# Shaping a minibinder against a bacterial CheW-like protein

The target was a bacterial CheW-like domain-containing protein.

Target sequence: MAVQAEPIPPVVAGGEASVLMFLVAGKQLAVDMDRVQQILEYQPPTRTPRRPSSVEGIIRHKGRYLPVVSLRRRLGVEEPGPASSAILLLSGIGQDPLVGLTVDQVLRVLSLQPDKLPPPPPRVFGIRVEFIRGVVNAGGRPVVWLDVVKLLTSAEPITLLA

Starting binder: HEGDMEKIREILEKLLEKVKEKDEKRYKILKKAYEKAKNDAEEIVIFGFNLFPIIMLHVSADKEMLDLLDELMDATFELLNKLNQ

This is the structural model for those sequences.
Amino acid sequence: MAVQAEPIPPVVAGGEASVLMFLVAGKQLAVDMDRVQQILEYQPPTRTPRRPSSVEGIIRHKGRYLPVVSLRRRLGVEEPGPASSAILLLSGIGQDPLVGLTVDQVLRVLSLQPDKLPPPPPRVFGIRVEFIRGVVNAGGRPVVWLDVVKLLTSAEPITLLA
Amino acid sequence: HEGDMEKIREILEKLLEKVKEKDEKRYKILKKAYEKAKNDAEEIVIFGFNLFPIIMLHVSADKEMLDLLDELMDATFELLNKLNQ
Repeated sequence: MAVQAEPIPPVVAGGEASVLMFLVAGKQLAVDMDRVQQILEYQPPTRTPRRPSSVEGIIRHKGRYLPVVSLRRRLGVEEPGPASSAILLLSGIGQDPLVGLTVDQVLRVLSLQPDKLPPPPPRVFGIRVEFIRGVVNAGGRPVVWLDVVKLLTSAEPITLLA
Repeated sequence: HEGDMEKIREILEKLLEKVKEKDEKRYKILKKAYEKAKNDAEEIVIFGFNLFPIIMLHVSADKEMLDLLDELMDATFELLNKLNQ
């Protein structure tokens, strides 16, 4: 028996969406700007013993403990690289709580029209399609617009091809 | 360190009951790990630190759970500091 997909809610009308563009492992990626509640200058999170492989540590922000996920490690990149420059504080499942996501370098805000994007291919940068909201061109280079909710809530690492 | 461990156990058991209400599959996995860790000071500290991101990332925590998580982190750091003395 085929599972019928849930009805898709209407797309944002006439819409532009704003996404925050950044680098991880030389790849241009983006997340919805409305998920980014704050951008912190990188400071090493407090390390904890025997933590899950993608969790870099814990920070304290405005009286609350927050986990910090290394996006580099979440994408399966094991090679050393430049130090992270920022921690993106994202709304995850629900509006509270926040989680932090490290990135190598924040670039800029990009406007896009989601209803004008082609369906994403099965894989870009080795990232599986269920984690991709779209692919856009910015200055002749691809930018992968991530589904940050699925990326944060999935227990499985995402495969990234060089 | 039995008093510190009992404080952590009380918080963890409350959190695990809340996970059971929201995600029974995840509860069963976490409960097994908890039973292995609960009577060893180093292992309960590791379990506490690992439960925190699991709940924050994979469970829809309500406000009571968030307050319990803050208490858990305080208690877990306190015991870790004592173990390192």

All structures and binding outcomes described here were computed, not measured.

## Helix 4 and its nonpolar contacts

Under the first mutation, L80H in the binder's helix 4, predicted affinity rose. L80 had made no steady contact, whereas histidine rested against target P49, probably extending the interface with its flat ring. Binder D74 also gained a salt bridge to target R60. L80H was carried forward.

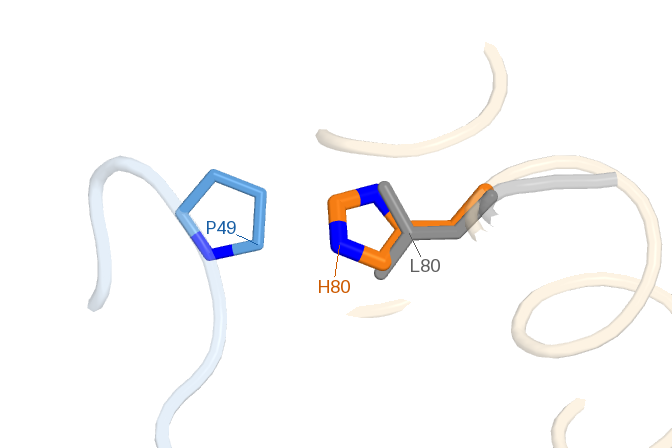
L80H beside target P49, with the old side chain in gray, the new one in orange and the target in blue. These views use one predicted model apiece and draw its polar contacts as dashes; the discussion ignores those that don't recur across predictions.

M73F, in the same helix, sent predicted binding far below the best design so far. Phenylalanine kept methionine's contact with target Y65 and added I58. However, binder D70 and F77 lost their packing against target R64 and Y65, respectively, and the bridge to target R60 disappeared. A rigid aromatic ring may have been too bulky here.

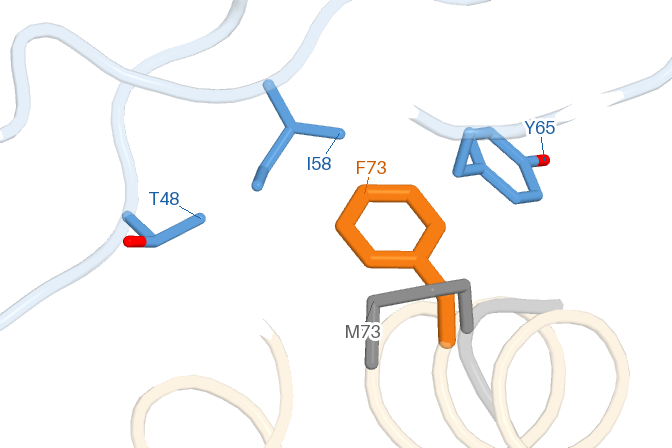
M73F with target T48, I58 and Y65.

## Polar contacts and the flank of helix 3

With H58N in helix 3, the binder was expected to hold the target about as tightly. Histidine had leaned on target T153, while asparagine only grazed T153 and I93, suggesting that close packing there contributed little. H58 stayed.

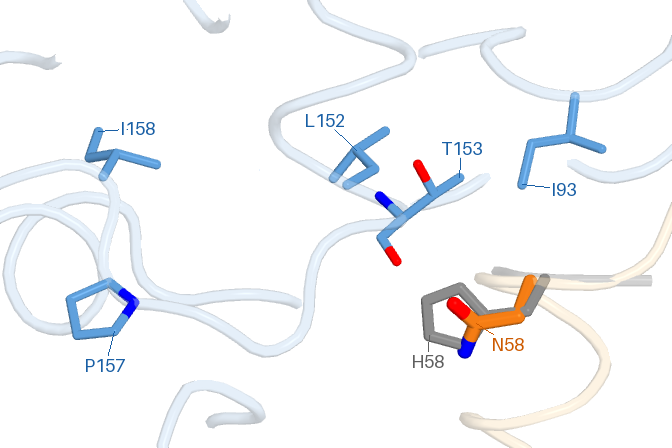
H58N among target I93, L152, T153, P157 and I158.

What E43D and D74L produced together was much weaker predicted binding. Shortening the acid at binder position 43 broke its salt bridge to target R50, and binder I46 lost touch with that arginine too. Leucine at 74 could make neither the salt bridge to target R60 nor the hydrogen bond to target Y65. Binder P53 gained contact with target V55, but the polar losses probably outweighed it. Neither mutation was tested alone.

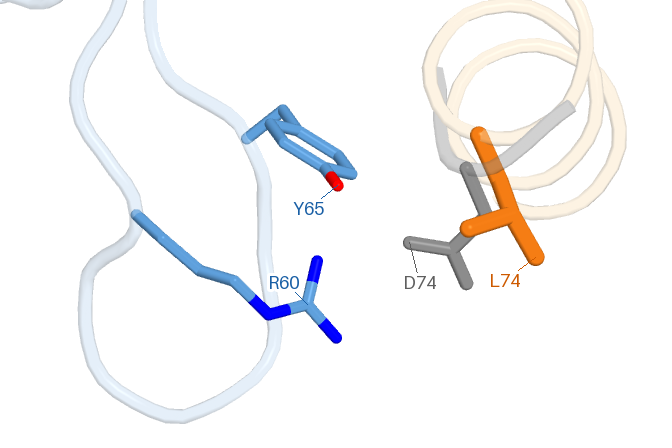
D74L with target R60 and Y65.

As for F47L in helix 3, modelled binding was essentially unaffected. Neither side chain touched the target steadily. Binder P53 picked up contacts with target P52 and V55 without evident benefit, and F47 was retained.

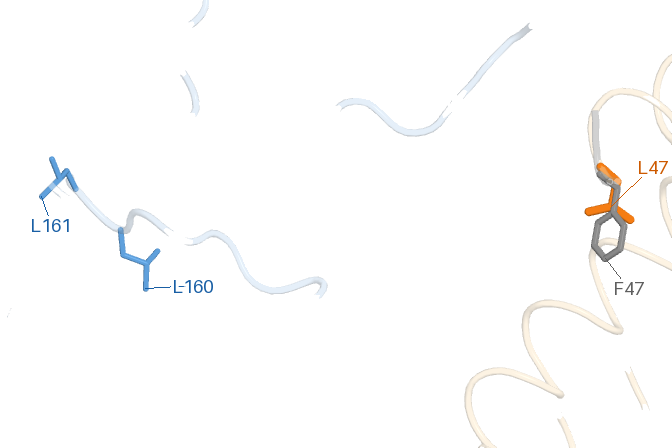
F47L with target L160 and L161.

## The hydrophobic face of helix 3

Under L57F, computed affinity fell. Leucine had nestled against target V69 and V99, and phenylalanine kept both while also reaching P67. The contacts alone did not explain the drop, though the ring may have fitted this patch less comfortably.

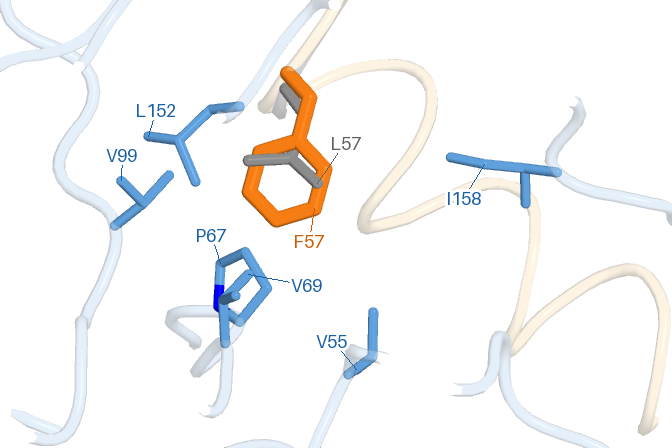
L57F amid target V55, P67, V69, V99, L152 and I158.

Pairing I46V with I54A lifted predicted binding above the best design so far. Valine covered target P49 and R50 just as isoleucine had, and binder position 54 had no steady contact before or after. The contacts offered no clear reason for the gain, and neither mutation could be credited alone. Both were carried forward.

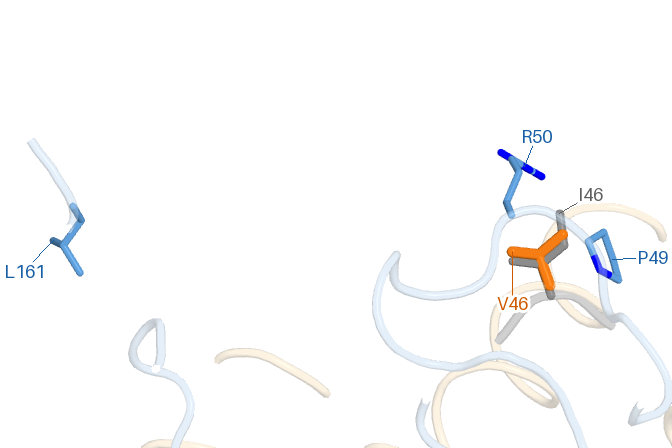
I46V with target P49, R50 and L161.

## Around target R64 and Y65

With F49Y and D70E, the binder was expected to hold the target far more weakly. Tyrosine preserved phenylalanine's contacts with target T48 and P49. The longer acid at 70 still lay against target R64 and Y65 and hydrogen-bonded to the latter's backbone, but its salt bridge switched from R64 to R60. Binder D67 and D74 lost their own bridges to those arginines. Disruption of this charge network was a plausible cause, although the new tyrosine hydroxyl could also have contributed.

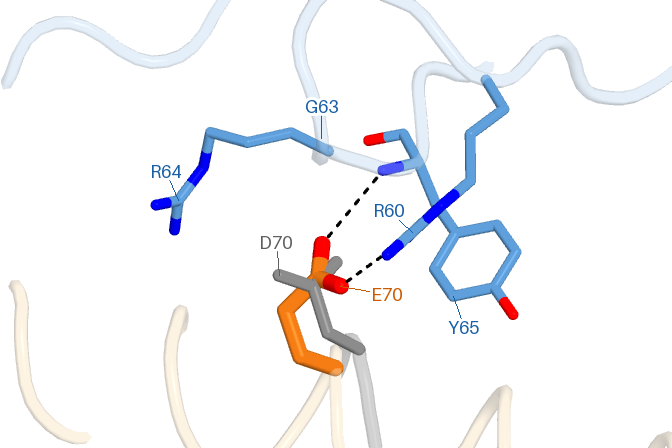
D70E with target R60, G63, R64 and Y65.

Together, H58F and M73I produced little change in predicted binding. Phenylalanine stayed against target T153 but gave up histidine's hydrogen bond to its backbone, while isoleucine touched target I58 as well as Y65. Elsewhere, binder F47 reached target L161, binder D74 lost its bridge to target R60, and binder F77 left target Y65. The pair was not kept.

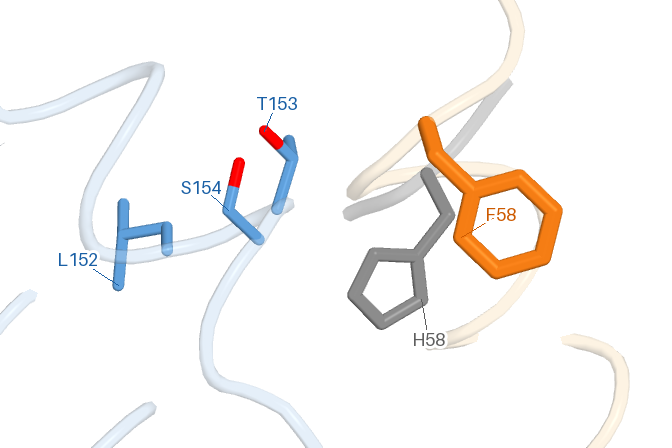
H58F with target L152, T153 and S154.

As for M73I alone, modelled binding was again about level, so M73 stayed. The added contact with target I58 and the losses at binder D74 and F77 recurred. This implied that H58F had been roughly neutral, and that those same losses were not enough to explain the large M73F penalty.

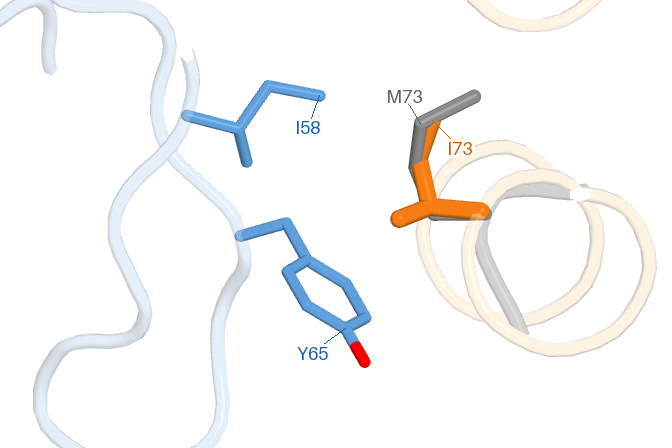
M73I with target I58 and Y65.

## The end of helix 3 and the adjoining loop

Under L57W, predicted affinity dropped. Tryptophan kept target V99 but traded V69 for a broader surface that included L90, S91, G92, V149, L152 and T153. Binder M56 gained target V99, while binder F52 lost target I58. The large ring seemed to shift the binder's seating, a reminder that touching more of the target need not mean fitting it better.

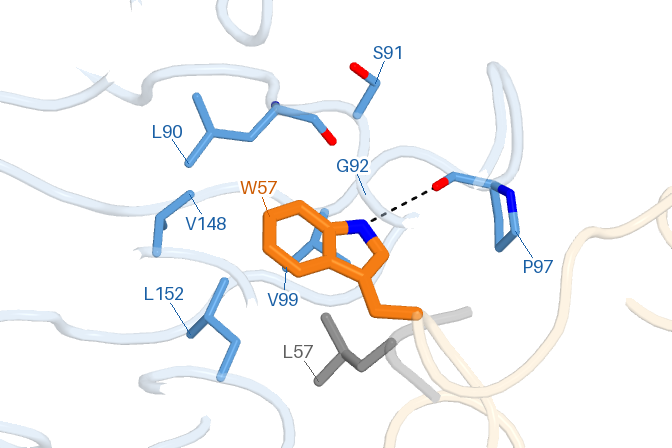
L57W, with the old binder laid onto the new pose, near target L90, S91, G92, P97, V99, V148 and L152.

S60M, in the binder's loop, left predicted binding level with the best design so far. Serine had brushed target G94, and methionine merely skimmed target I93 and Q95, apparently finding nowhere to bury its longer side chain. The variant was set aside.

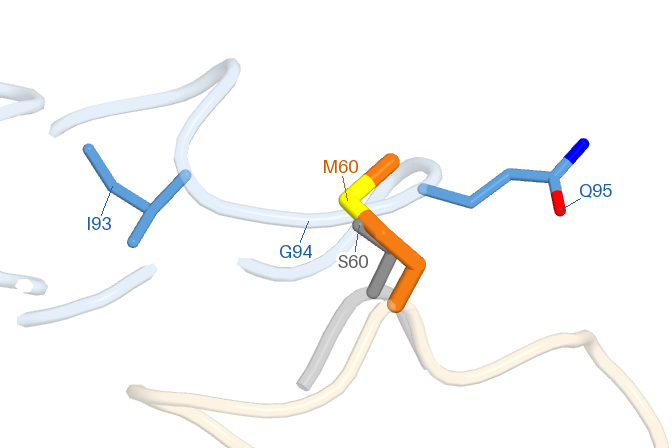
S60M with target I93, G94 and Q95.

With L57S and A61Q, the binder's grip was expected to weaken. Serine abandoned target V69 and V99 for T153. Glutamine settled against target I93, whereas alanine had lightly touched G94 and Q95. Binder R26 and M56 gained target I158 and V99, respectively, but binder F52 came away from target I58, Y65 and L66. Losing leucine may have unseated the hydrophobic core, though this variant did not separate the two mutations.

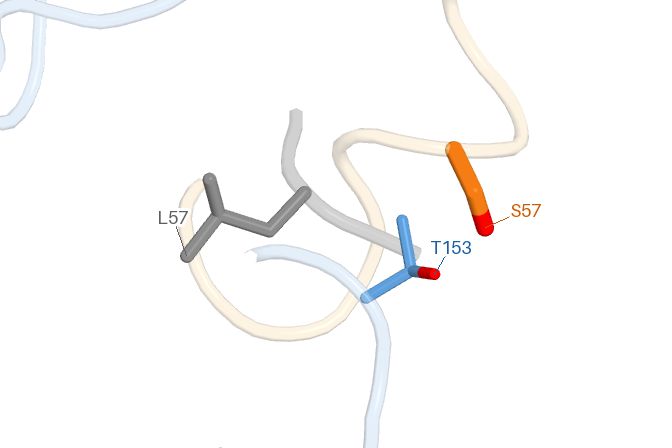
L57S near target T153, with the old binder laid onto the new pose.

## The middle of the interface and its rim

What P53I produced was tighter predicted binding. Proline, within helix 3, had contacted target V55, and isoleucine spanned both V55 and P52. It probably filled that nonpolar space better, and may also have steadied the helix by supplying the backbone NH that proline lacks. P53I was carried forward.

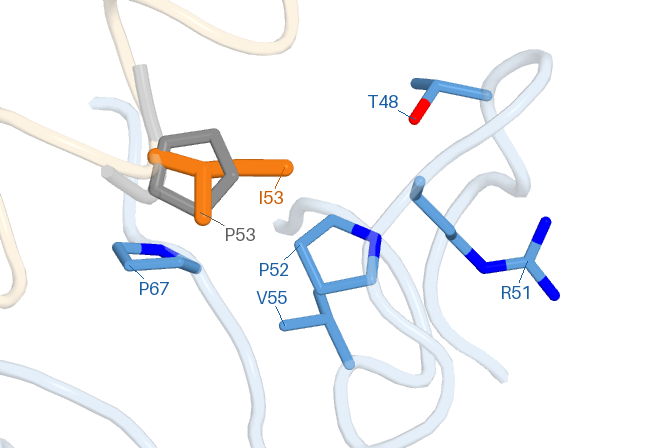
P53I among target T48, R51, P52, V55 and P67.

In the case of D67N in helix 4, computed binding hardly changed. A hydrogen bond replaced the salt bridge to target R64, while binder D74 and F77 gained packing against target Y65 and I58, respectively. A neutral polar group appeared sufficient here, but D67 stayed.

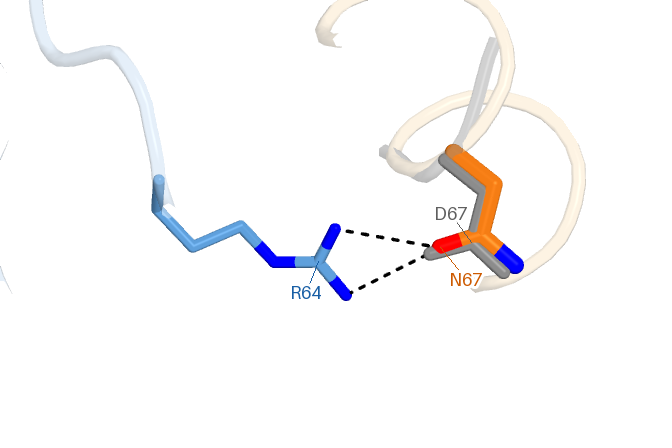
D67N with target R64.

Under S60G, predicted affinity stayed about where it was. Serine and glycine alike made only glancing contact with target I93, although binder L57 gained target P67. As with methionine earlier, the side chain at this loop position seemed to matter little, and S60 was retained.

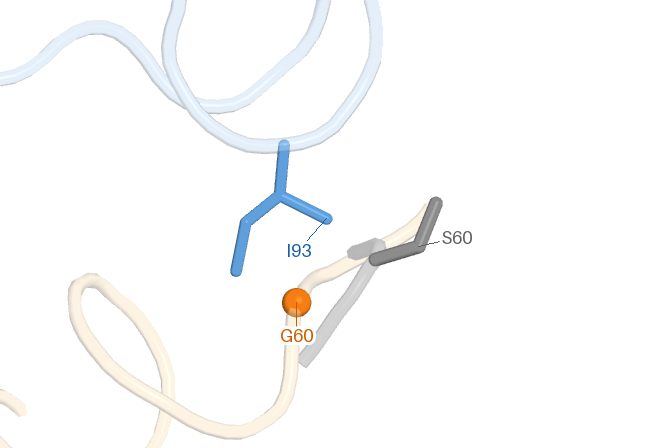
S60G with target I93.

## What this target wants from a binder

The best design overall carried I46V, P53I, I54A and L80H. It was predicted to bind far better than the start, with a confidently modelled interface.

Final binder: HEGDMEKIREILEKLLEKVKEKDEKRYKILKKAYEKAKNDAEEIVVFGFNLFIAIMLHVSADKEMLDLLDELMDATFELHNKLNQ

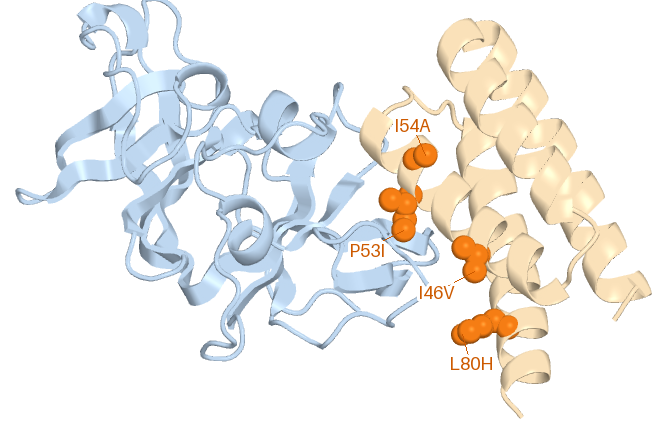
The whole final complex, with the target in pale blue, the binder in pale orange and side chains that differ from the start as orange spheres.

The predictions favored a closely fitted hydrophobic face on helix 3. Binder F52 lay across target I58, Y65, L66 and P67, with F49 against target T48 and P49, and M56 against target P67 and P97. Isoleucine outperformed proline at 53, leucine was the best residue tried at 57, and the smaller V46 and A54 helped as a pair. On helix 4, the models preferred histidine to leucine at 80, and methionine or isoleucine at 73, beside target Y65.

Around that core, the predictions favored acids of the appropriate reach: binder E43 for target R50, D70 for target R64, and D74 for target R60 and Y65, although the evidence came from paired mutations. Binder positions 47, 58, 60 and 67 tolerated the substitutions tried. The models argued against aromatic bulk at 57 or 73 and, less conclusively, against a small polar residue at 57, tyrosine at 49, or resizing or removing the acids at 43, 70 and 74.